Design review of a nanobody against a SpoIIAA-like protein

The target was a SpoIIAA-like protein from Micromonosporaceae, and the sequence used may be a single domain of it.

Target sequence: MITKIGQEGNVLGYEVAGKLTEQEYHDLYRELRAVIAEYGSVSVLGRLPDDSLPGMGLSAIDDRLRFAREHLTDIDRAAVVGGNRVAEWVTRASDTMTPIELRHFHAGAEQQAWDWLRRARPV

Starting nanobody: EVQLVESGGGLVQPGGSLRLSCVGSGRIFGYFIMGWYRQAPGQEPEFLARIFNNGSTDYADSVKGRFTISRDLAKSTVYLQMDYLKPEDTAVYYCNALLIVLLISAWGQGTQVTVSS

A model of the two together, with the target as the first chain:
Amino acid sequence: MITKIGQEGNVLGYEVAGKLTEQEYHDLYRELRAVIAEYGSVSVLGRLPDDSLPGMGLSAIDDRLRFAREHLTDIDRAAVVGGNRVAEWVTRASDTMTPIELRHFHAGAEQQAWDWLRRARPV
Amino acid sequence: EVQLVESGGGLVQPGGSLRLSCVGSGRIFGYFIMGWYRQAPGQEPEFLARIFNNGSTDYADSVKGRFTISRDLAKSTVYLQMDYLKPEDTAVYYCNALLIVLLISAWGQGTQVTVSS
């Protein structure tokens, strides 16, 4: 389940839990594209209340991987709000050479995540 | 286009070895956590091994010490070396790519591994 929890300019917040459907993926990417078109870039907050990555269905990889390839440079920052298991995953993934700055925030620090996403960082 | 294509499956005797390969497009491997799962008929996929962007690895207890995940970023390929194969290792083996930032989890089409006398 993907539920929008807020938007501040080009910053979009979502809560993500349980299994994700193809429709939820399409809705997410449609909104990301719309914000990129309007503002030139997007930053995202993902709230993971289950302290785990959501269950993801098996599907054709083509369109979803194409979105990633074509729009990674349009994503400035990503904040992941969750517990210690999410923090471990973010730490081990933080050595990616992607253009996206990825950070973990504990559940009690979600406002700090919103504040960090609103601040432009030097590229 | 972007896809994950597994290969290297086949029939092998108990105690034998196989190396599975998973080839992806372009720069995909530099951005993704790559992993291997297997699925026997009528069961949910079982996690086997994962390699993170920083090179660290995780293994399921059922295969630790027998299976080794590795990658070649220049070839956009992830490997699963499987040693000391047992009949219970018989399954379809899937490559998985995970990009946490965009909640992307994508699967290949699978390659059959059969361990039988």

The site was largely hydrophobic. Target helices supplied Tyr25, Tyr29, the stretch from Ile61 to Leu72, Trp89 and Arg92, while loops and strands added residues such as Leu53, Met56, Ile75 and Ala78. In the starting model, the nanobody's CDR3 reached in among these side chains, CDR2 lay against target Trp89 and Arg92, and CDR1 touched target Leu65 and Leu72.

All structures and outcomes here were computed, and none was confirmed by experiment. Each variant was compared with the parent sequence, meaning the best design up to that point. Changes always refer to the nanobody, numbered sequentially rather than by an antibody scheme.

Variant 1. F52M greatly reduced predicted binding. In the parent sequence, Phe52 of CDR2 rested against target Trp89 and Arg92. With methionine the complex could not be modelled reliably, so the new contacts were unknown. A flat ring can lie against both an indole and an arginine side chain, and a flexible thioether was probably a poor replacement.

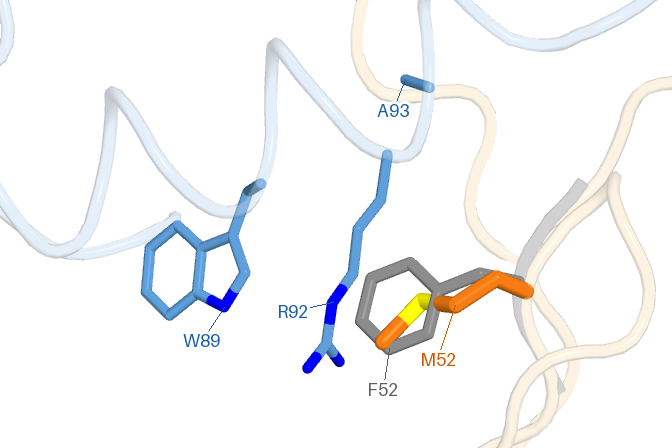
F52M beside target Trp89, Arg92 and Ala93, with the old side chain in gray, the new one in orange and target residues in blue. Each close-up shows one of several predicted models, with close polar atoms joined by dashes; the discussion ignores those that don't recur across predictions.

Variant 2. N54E/S105Y came out behind in the prediction. Asn54 in CDR2 had formed a backbone hydrogen bond with target Arg92 and touched target Asp95, while Ser105 in CDR3 had touched target Met56. An acid near the aspartate or a bulky ring near the methionine might have been unfavorable, but the variant's pose was too uncertain to tell.

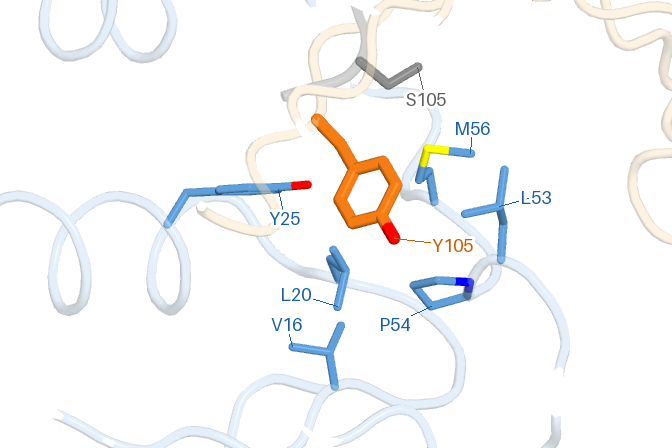
S105Y with target Val16, Leu20, Tyr25, Leu53, Pro54 and Met56.

Variant 3. L98I/A106L, both in CDR3, was predicted to boost binding greatly. Leu98 had touched target Leu53, Met56 and Trp89, and Ile98 kept only Trp89. Leu106 met target Ile61 and Leu65 as alanine had, though with more nonpolar surface to offer them. Nanobody Val101 also gained contact with target Ile75, and nanobody Leu103 with target Tyr25. The loop may have seated better as a whole, but neither change could be credited alone. The pair entered the parent sequence.

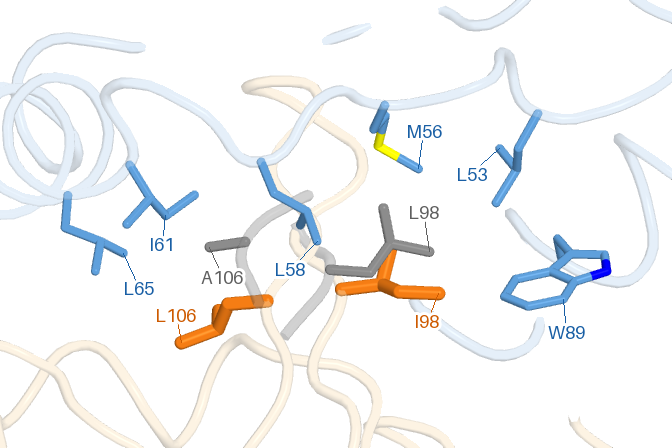
L98I/A106L with target Leu53, Met56, Leu58, Ile61, Leu65 and Trp89.

Variant 4. With N54Q/I104L, computed binding went down sharply. Gln54 still touched target Arg92 but lacked the backbone hydrogen bond. In CDR3, Ile104 had lain against target Arg64 and Leu65, whereas leucine reached only Arg64. The recently gained contacts with target Ile75 and Tyr25 also disappeared, suggesting that CDR3 had loosened, although either change could have contributed.

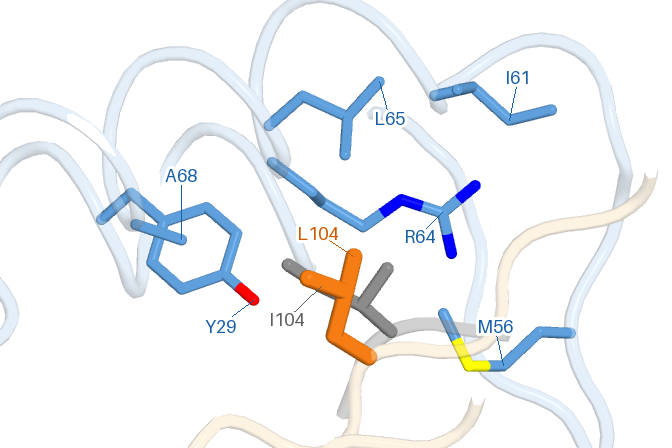
I104L with target Tyr29, Met56, Ile61, Arg64, Leu65 and Ala68.

Variant 5. N54Q/L106I was predicted to be damaging. Gln54 hydrogen-bonded to the backbone of target Arg92, but the original bond between the two backbones was again missing. Ile106 touched target Ile61 and Leu65 just as leucine had. The shared N54Q change may have cost something in both this variant and the previous one, and the milder loss here hinted that L106I was easier to accommodate than I104L.

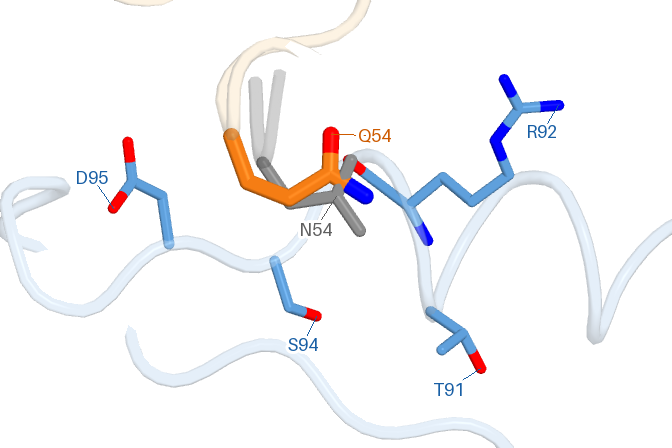
N54Q with target Thr91, Arg92, Ser94 and Asp95.

Variant 6. G30R improved predicted binding. Neither glycine nor arginine at this CDR1 position made a consistent contact with the target. Elsewhere, nanobody Gln3 gained a hydrogen bond to target Arg69, and nanobody Phe32 settled against target Leu65. The benefit was presumably indirect, perhaps because replacing a flexible glycine altered how the loop sat. Arg30 was carried forward.

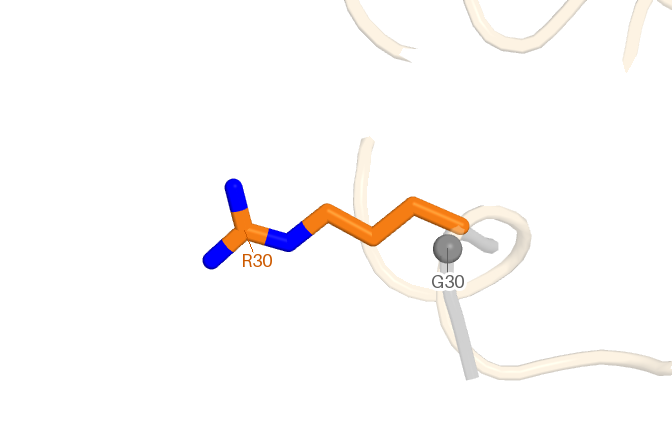
G30R, with no target residue near enough to be drawn.

Variant 7. D58E/S105K came out ahead in the prediction. Asp58 in CDR2 had formed a salt bridge with target Arg92, but had also sat near the like charge of target Glu88. Glu58 gave up both interactions and only grazed Arg92. Lys105 touched target Met56 as serine had, and nanobody Ser25 gained a hydrogen bond to target Arg69. Relief of repulsion or packing by the lysine's long aliphatic stem might have helped, but the two were not separated. Both changes joined the parent sequence.

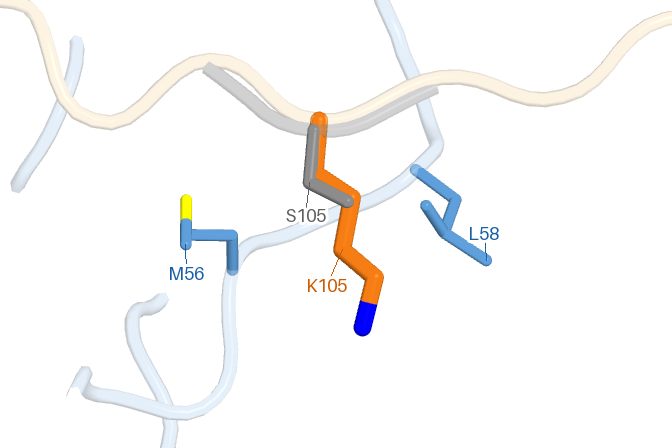
S105K with target Met56 and Leu58.

Variant 8. Predicted binding fell steeply with V101F. Val101 in CDR3 had nestled among target Ile75, Ala78 and Ile100. Phenylalanine kept the contact with target Ile100 but traded the others for target Leu72, and nanobody Leu103 lost its packing against target Tyr25. The ring was probably too large for the recess that held valine.

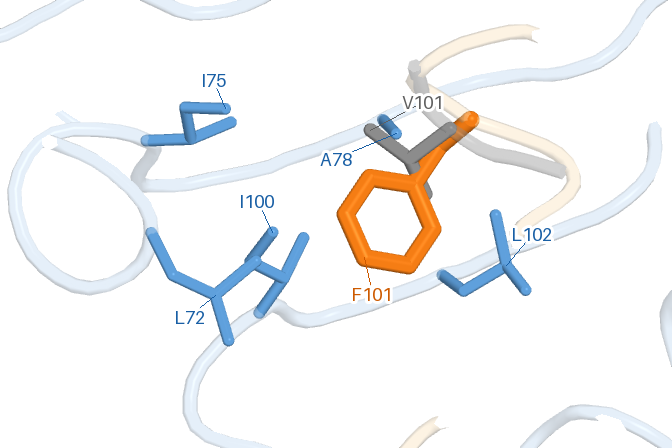
V101F with target Leu72, Ile75, Ala78, Ile100 and Leu102.

Variant 9. F52D was predicted to diminish binding severely. Aspartate stayed against target Arg92 but lost the phenylalanine's contact with target Trp89, and nanobody Asn53 and Asn54 lost their backbone hydrogen bonds to Arg92. A new salt bridge from nanobody Glu58 to that arginine did not compensate. The position seemed to need nonpolar packing more than a complementary charge.

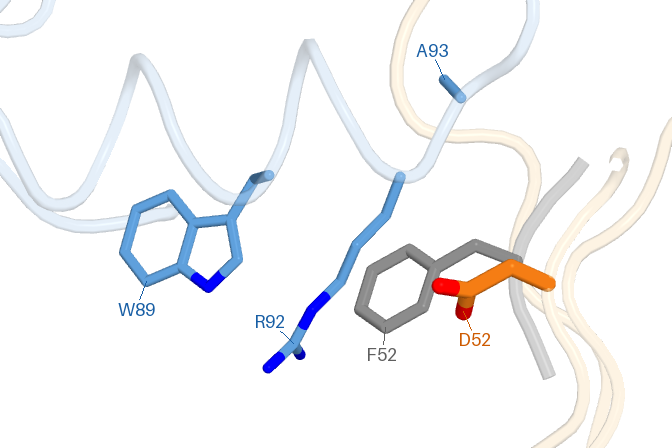
F52D with target Trp89, Arg92 and Ala93.

Variant 10. I28D fell far behind in the prediction. Ile28 in CDR1 had covered target Ala68, Arg69 and Leu72, whereas aspartate merely brushed Ala68 and Leu72 and formed no salt bridge with Arg69. Hydrogen bonds from nanobody Gln3 and the Ser25 backbone to that arginine were lost too. The isoleucine's hydrophobic bulk probably held this edge of the nanobody against the helix.

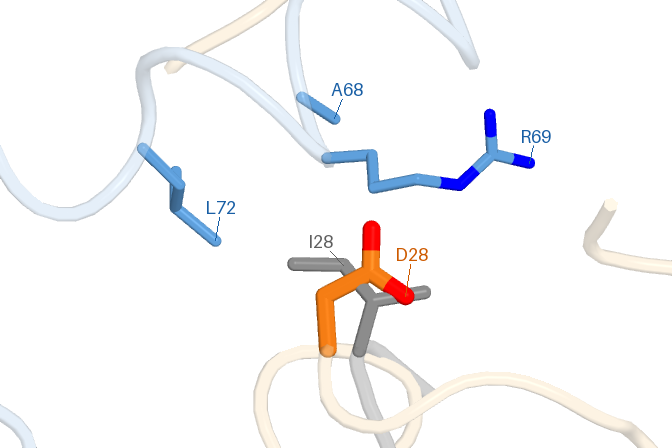
I28D with target Ala68, Arg69 and Leu72.

Variant 11. I98F/L106A lowered computed binding by a wide margin. In the current parent sequence, Ile98 touched target Met56 and Trp89, while phenylalanine touched Leu53 and Met56 and left the tryptophan. Returning position 106 to alanine exchanged its contact with target Ile61 for one with Leu65. Adding bulk at one site and removing it at the other may have shifted CDR3, but the separate effects were unknown.

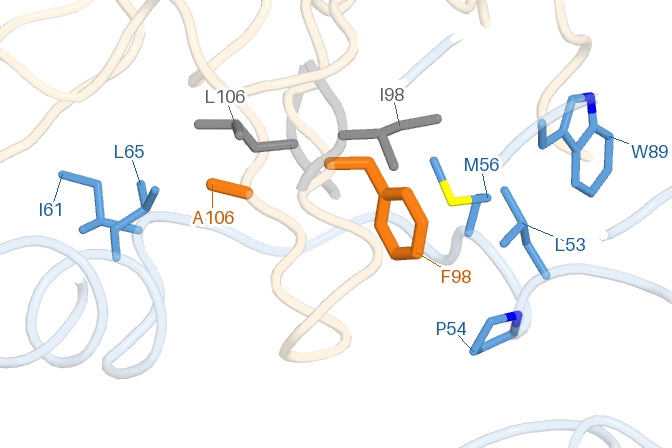
I98F/L106A with target Leu53, Pro54, Met56, Ile61, Leu65 and Trp89.

Variant 12. F29N/F52P was predicted to be highly damaging. Phe29 in CDR1 had leaned on target Leu65, whereas asparagine only skimmed target Leu72. Pro52 retained target Arg92 but not Trp89. Each change removed an aromatic ring from a hydrophobic contact, and proline also restricts the backbone. Since other changes at position 52 had caused large losses alone, this result said little about Phe29.

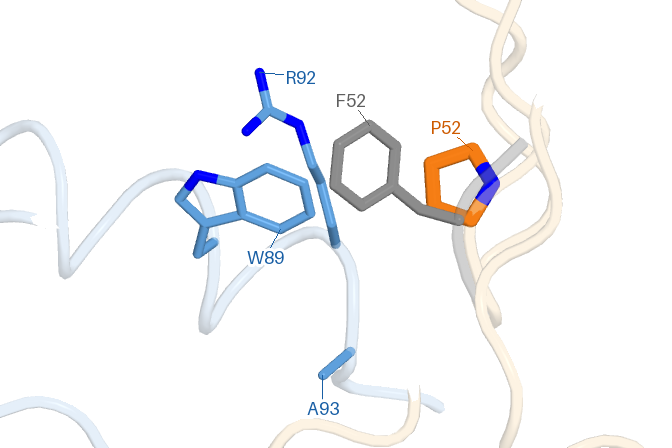
F52P with target Trp89, Arg92 and Ala93.

Variant 13. Predicted binding was greatly reduced by N54W/L99Y. Asn54 had been bonded through its backbone to target Arg92, and Leu99 in CDR3 had made only glancing contact with target Ala68 and Leu72. No dependable pose emerged for the variant. Either large ring could have crowded the interface or distorted its own loop.

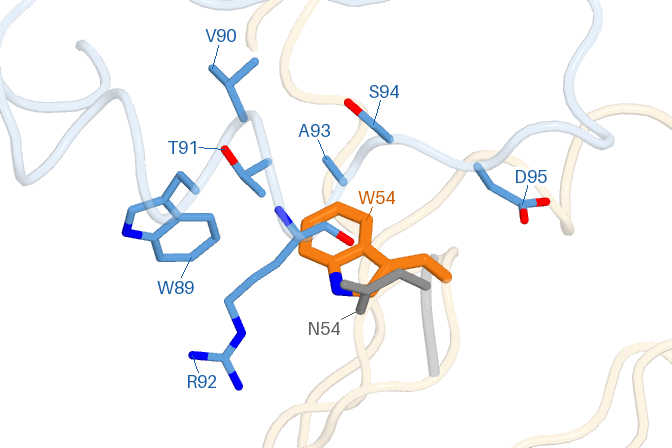
N54W, laid onto the pose of the parent sequence, with target Trp89 through Asp95.

Variant 14. F52W sent computed binding far down. Tryptophan touched target Trp89 and Arg92 as phenylalanine had, and nanobody Glu58 gained a salt bridge with Arg92. However, nanobody Ile33 lost contact with target Ala93, and nanobody Asn53 lost its backbone hydrogen bond to Arg92. The larger ring may have pushed its neighbors away from the helix, implying that size mattered as well as aromatic character.

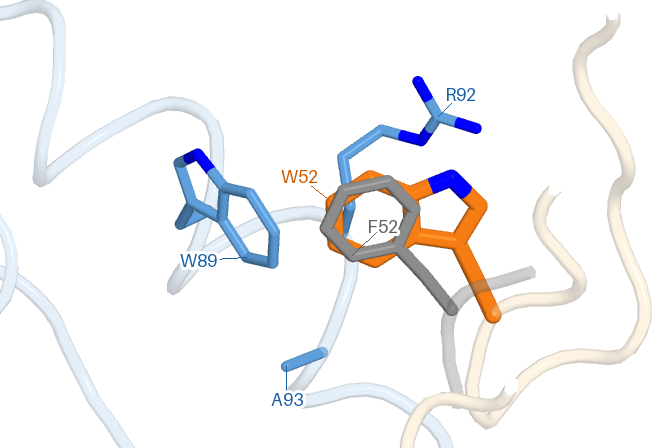
F52W with target Trp89, Arg92 and Ala93.

Variant 15. I28G was predicted to diminish binding greatly. Glycine made no lasting contact where isoleucine had met target Ala68, Arg69 and Leu72, and nanobody Glu1 and Gln3 lost hydrogen bonds to target Asp62. Because this change added no charge, it supported the inference that lost hydrophobic packing had also been the main problem with I28D.

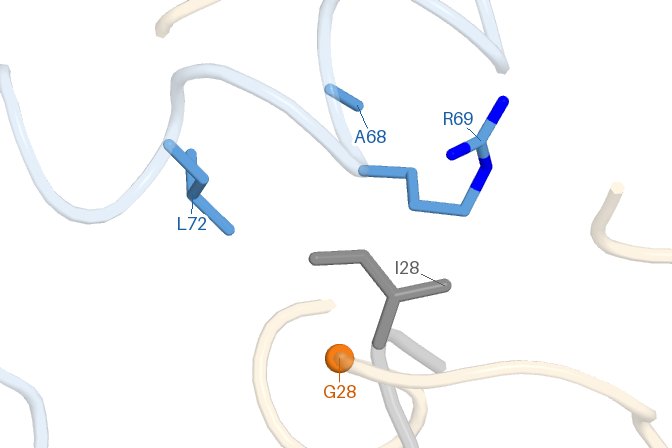
I28G with target Ala68, Arg69 and Leu72.

Variant 16. F52Y came out far behind in the prediction. Tyrosine preserved the contacts with target Trp89 and Arg92, while in another part of the interface nanobody Gln3 and Ser25 lost their hydrogen bonds to target Arg69. The local contacts did not explain so large a loss. Possibly even an added hydroxyl was enough to upset a close fit.

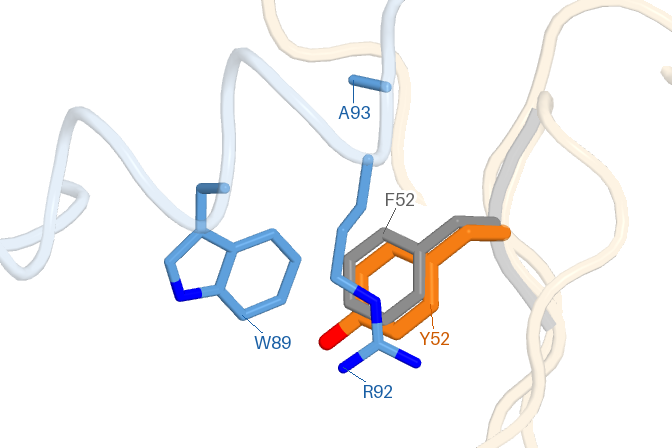
F52Y with target Trp89, Arg92 and Ala93.

Variant 17. With F52L/T57D, predicted binding dropped heavily. Leucine touched target Arg92 but, unlike phenylalanine, missed Trp89. Thr57 in CDR2 had hydrogen-bonded to Arg92 through its backbone, whereas Asp57 made no stable target contact despite its opposite charge. Both changes removed an interaction with the same helix, so the loss could not be assigned to just one.

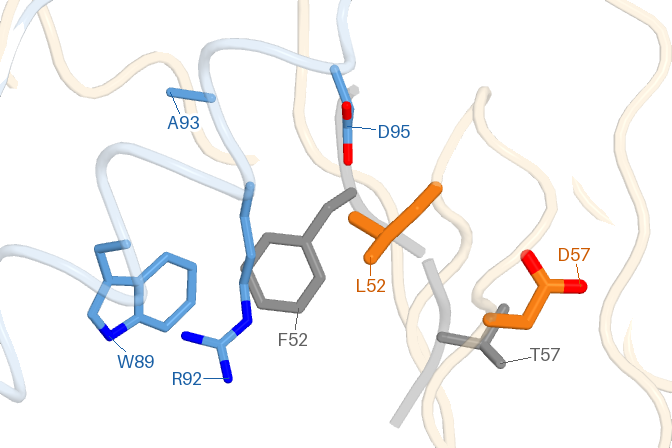
F52L/T57D with target Trp89, Arg92, Ala93 and Asp95.

Variant 18. I104E was predicted to be very damaging. Ile104 had rested on target Arg64. Glutamate kept that contact, added packing against target Leu65 and Phe67, and hydrogen-bonded to target Tyr29 and the backbone of Phe67 and Ala68. It formed no salt bridge with Arg64, however. The cost of burying a charge in largely nonpolar surroundings probably outweighed the new contacts.

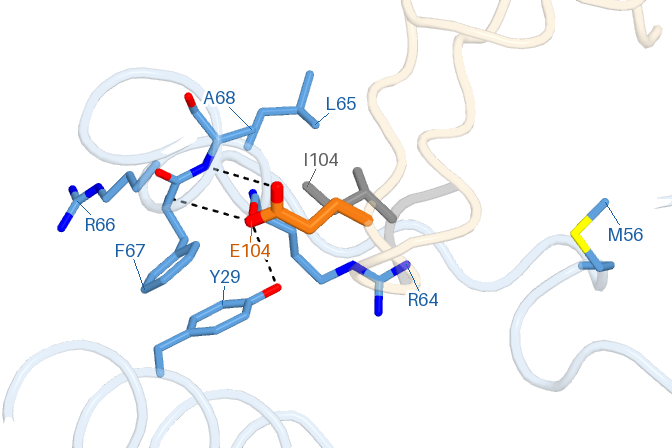
I104E with target Tyr29, Met56 and Arg64 through Ala68.

Variant 19. R50G/I98P strongly reduced predicted binding. Arg50 in CDR2 had lain against target Trp89, and Ile98 against target Met56 and Trp89. The variant could not be placed on the target with confidence. Both changes altered partners of the same tryptophan, and glycine or proline could also have disturbed the nanobody's own backbone.

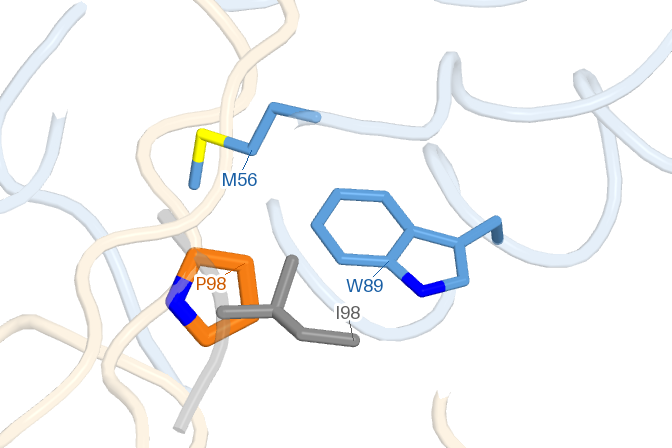
I98P with target Met56 and Trp89.

The best design overall was variant 7, which carried G30R/D58E/L98I/S105K/A106L. It came out far ahead of the starting nanobody in the prediction, and its interface was modelled with confidence.

Final nanobody: EVQLVESGGGLVQPGGSLRLSCVGSGRIFRYFIMGWYRQAPGQEPEFLARIFNNGSTEYADSVKGRFTISRDLAKSTVYLQMDYLKPEDTAVYYCNAILIVLLIKLWGQGTQVTVSS

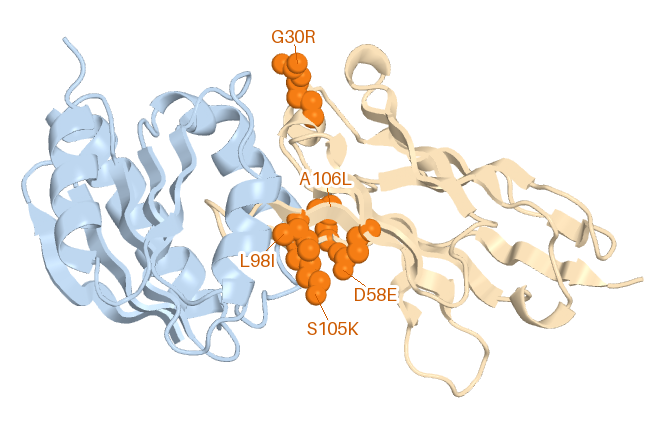
The whole final complex, with the target in pale blue, the nanobody in pale orange and the side chains that differ from the start as orange spheres.

The predictions favored a closely fitted, mostly aliphatic CDR3. Nanobody Val101 suited the recess by target Ile75 and Ala78, and Ile104 suited the surface by target Arg64. Between them, nanobody Leu102 and Leu103 combined hydrophobic packing with backbone hydrogen bonds to target Tyr29 and Tyr25, although neither was varied. Nanobody Ile98 against target Met56 and Trp89 and nanobody Leu106 against target Ile61 were favored as a pair.

On either side of CDR3, the predictions favored a hydrophobic side chain such as isoleucine at nanobody position 28, covering target Ala68, Arg69 and Leu72, and specifically phenylalanine at position 52, against target Trp89 and Arg92. Every replacement tried at those two positions came with a large predicted loss. Keeping nanobody Asn54 and its backbone bond to target Arg92 also looked preferable, though it was only changed in combination. The charged residues that were carried forward, Arg30, Glu58 and Lys105, made light target contact or none.

The predictions argued against a large ring at nanobody position 101, acids in place of the hydrophobic residues at 28, 52 and 104, and even close aromatic substitutes for Phe52. On this target they favored nonpolar side chains of the appropriate size and shape, and added salt bridges or hydrogen bonds did not make up for losing them.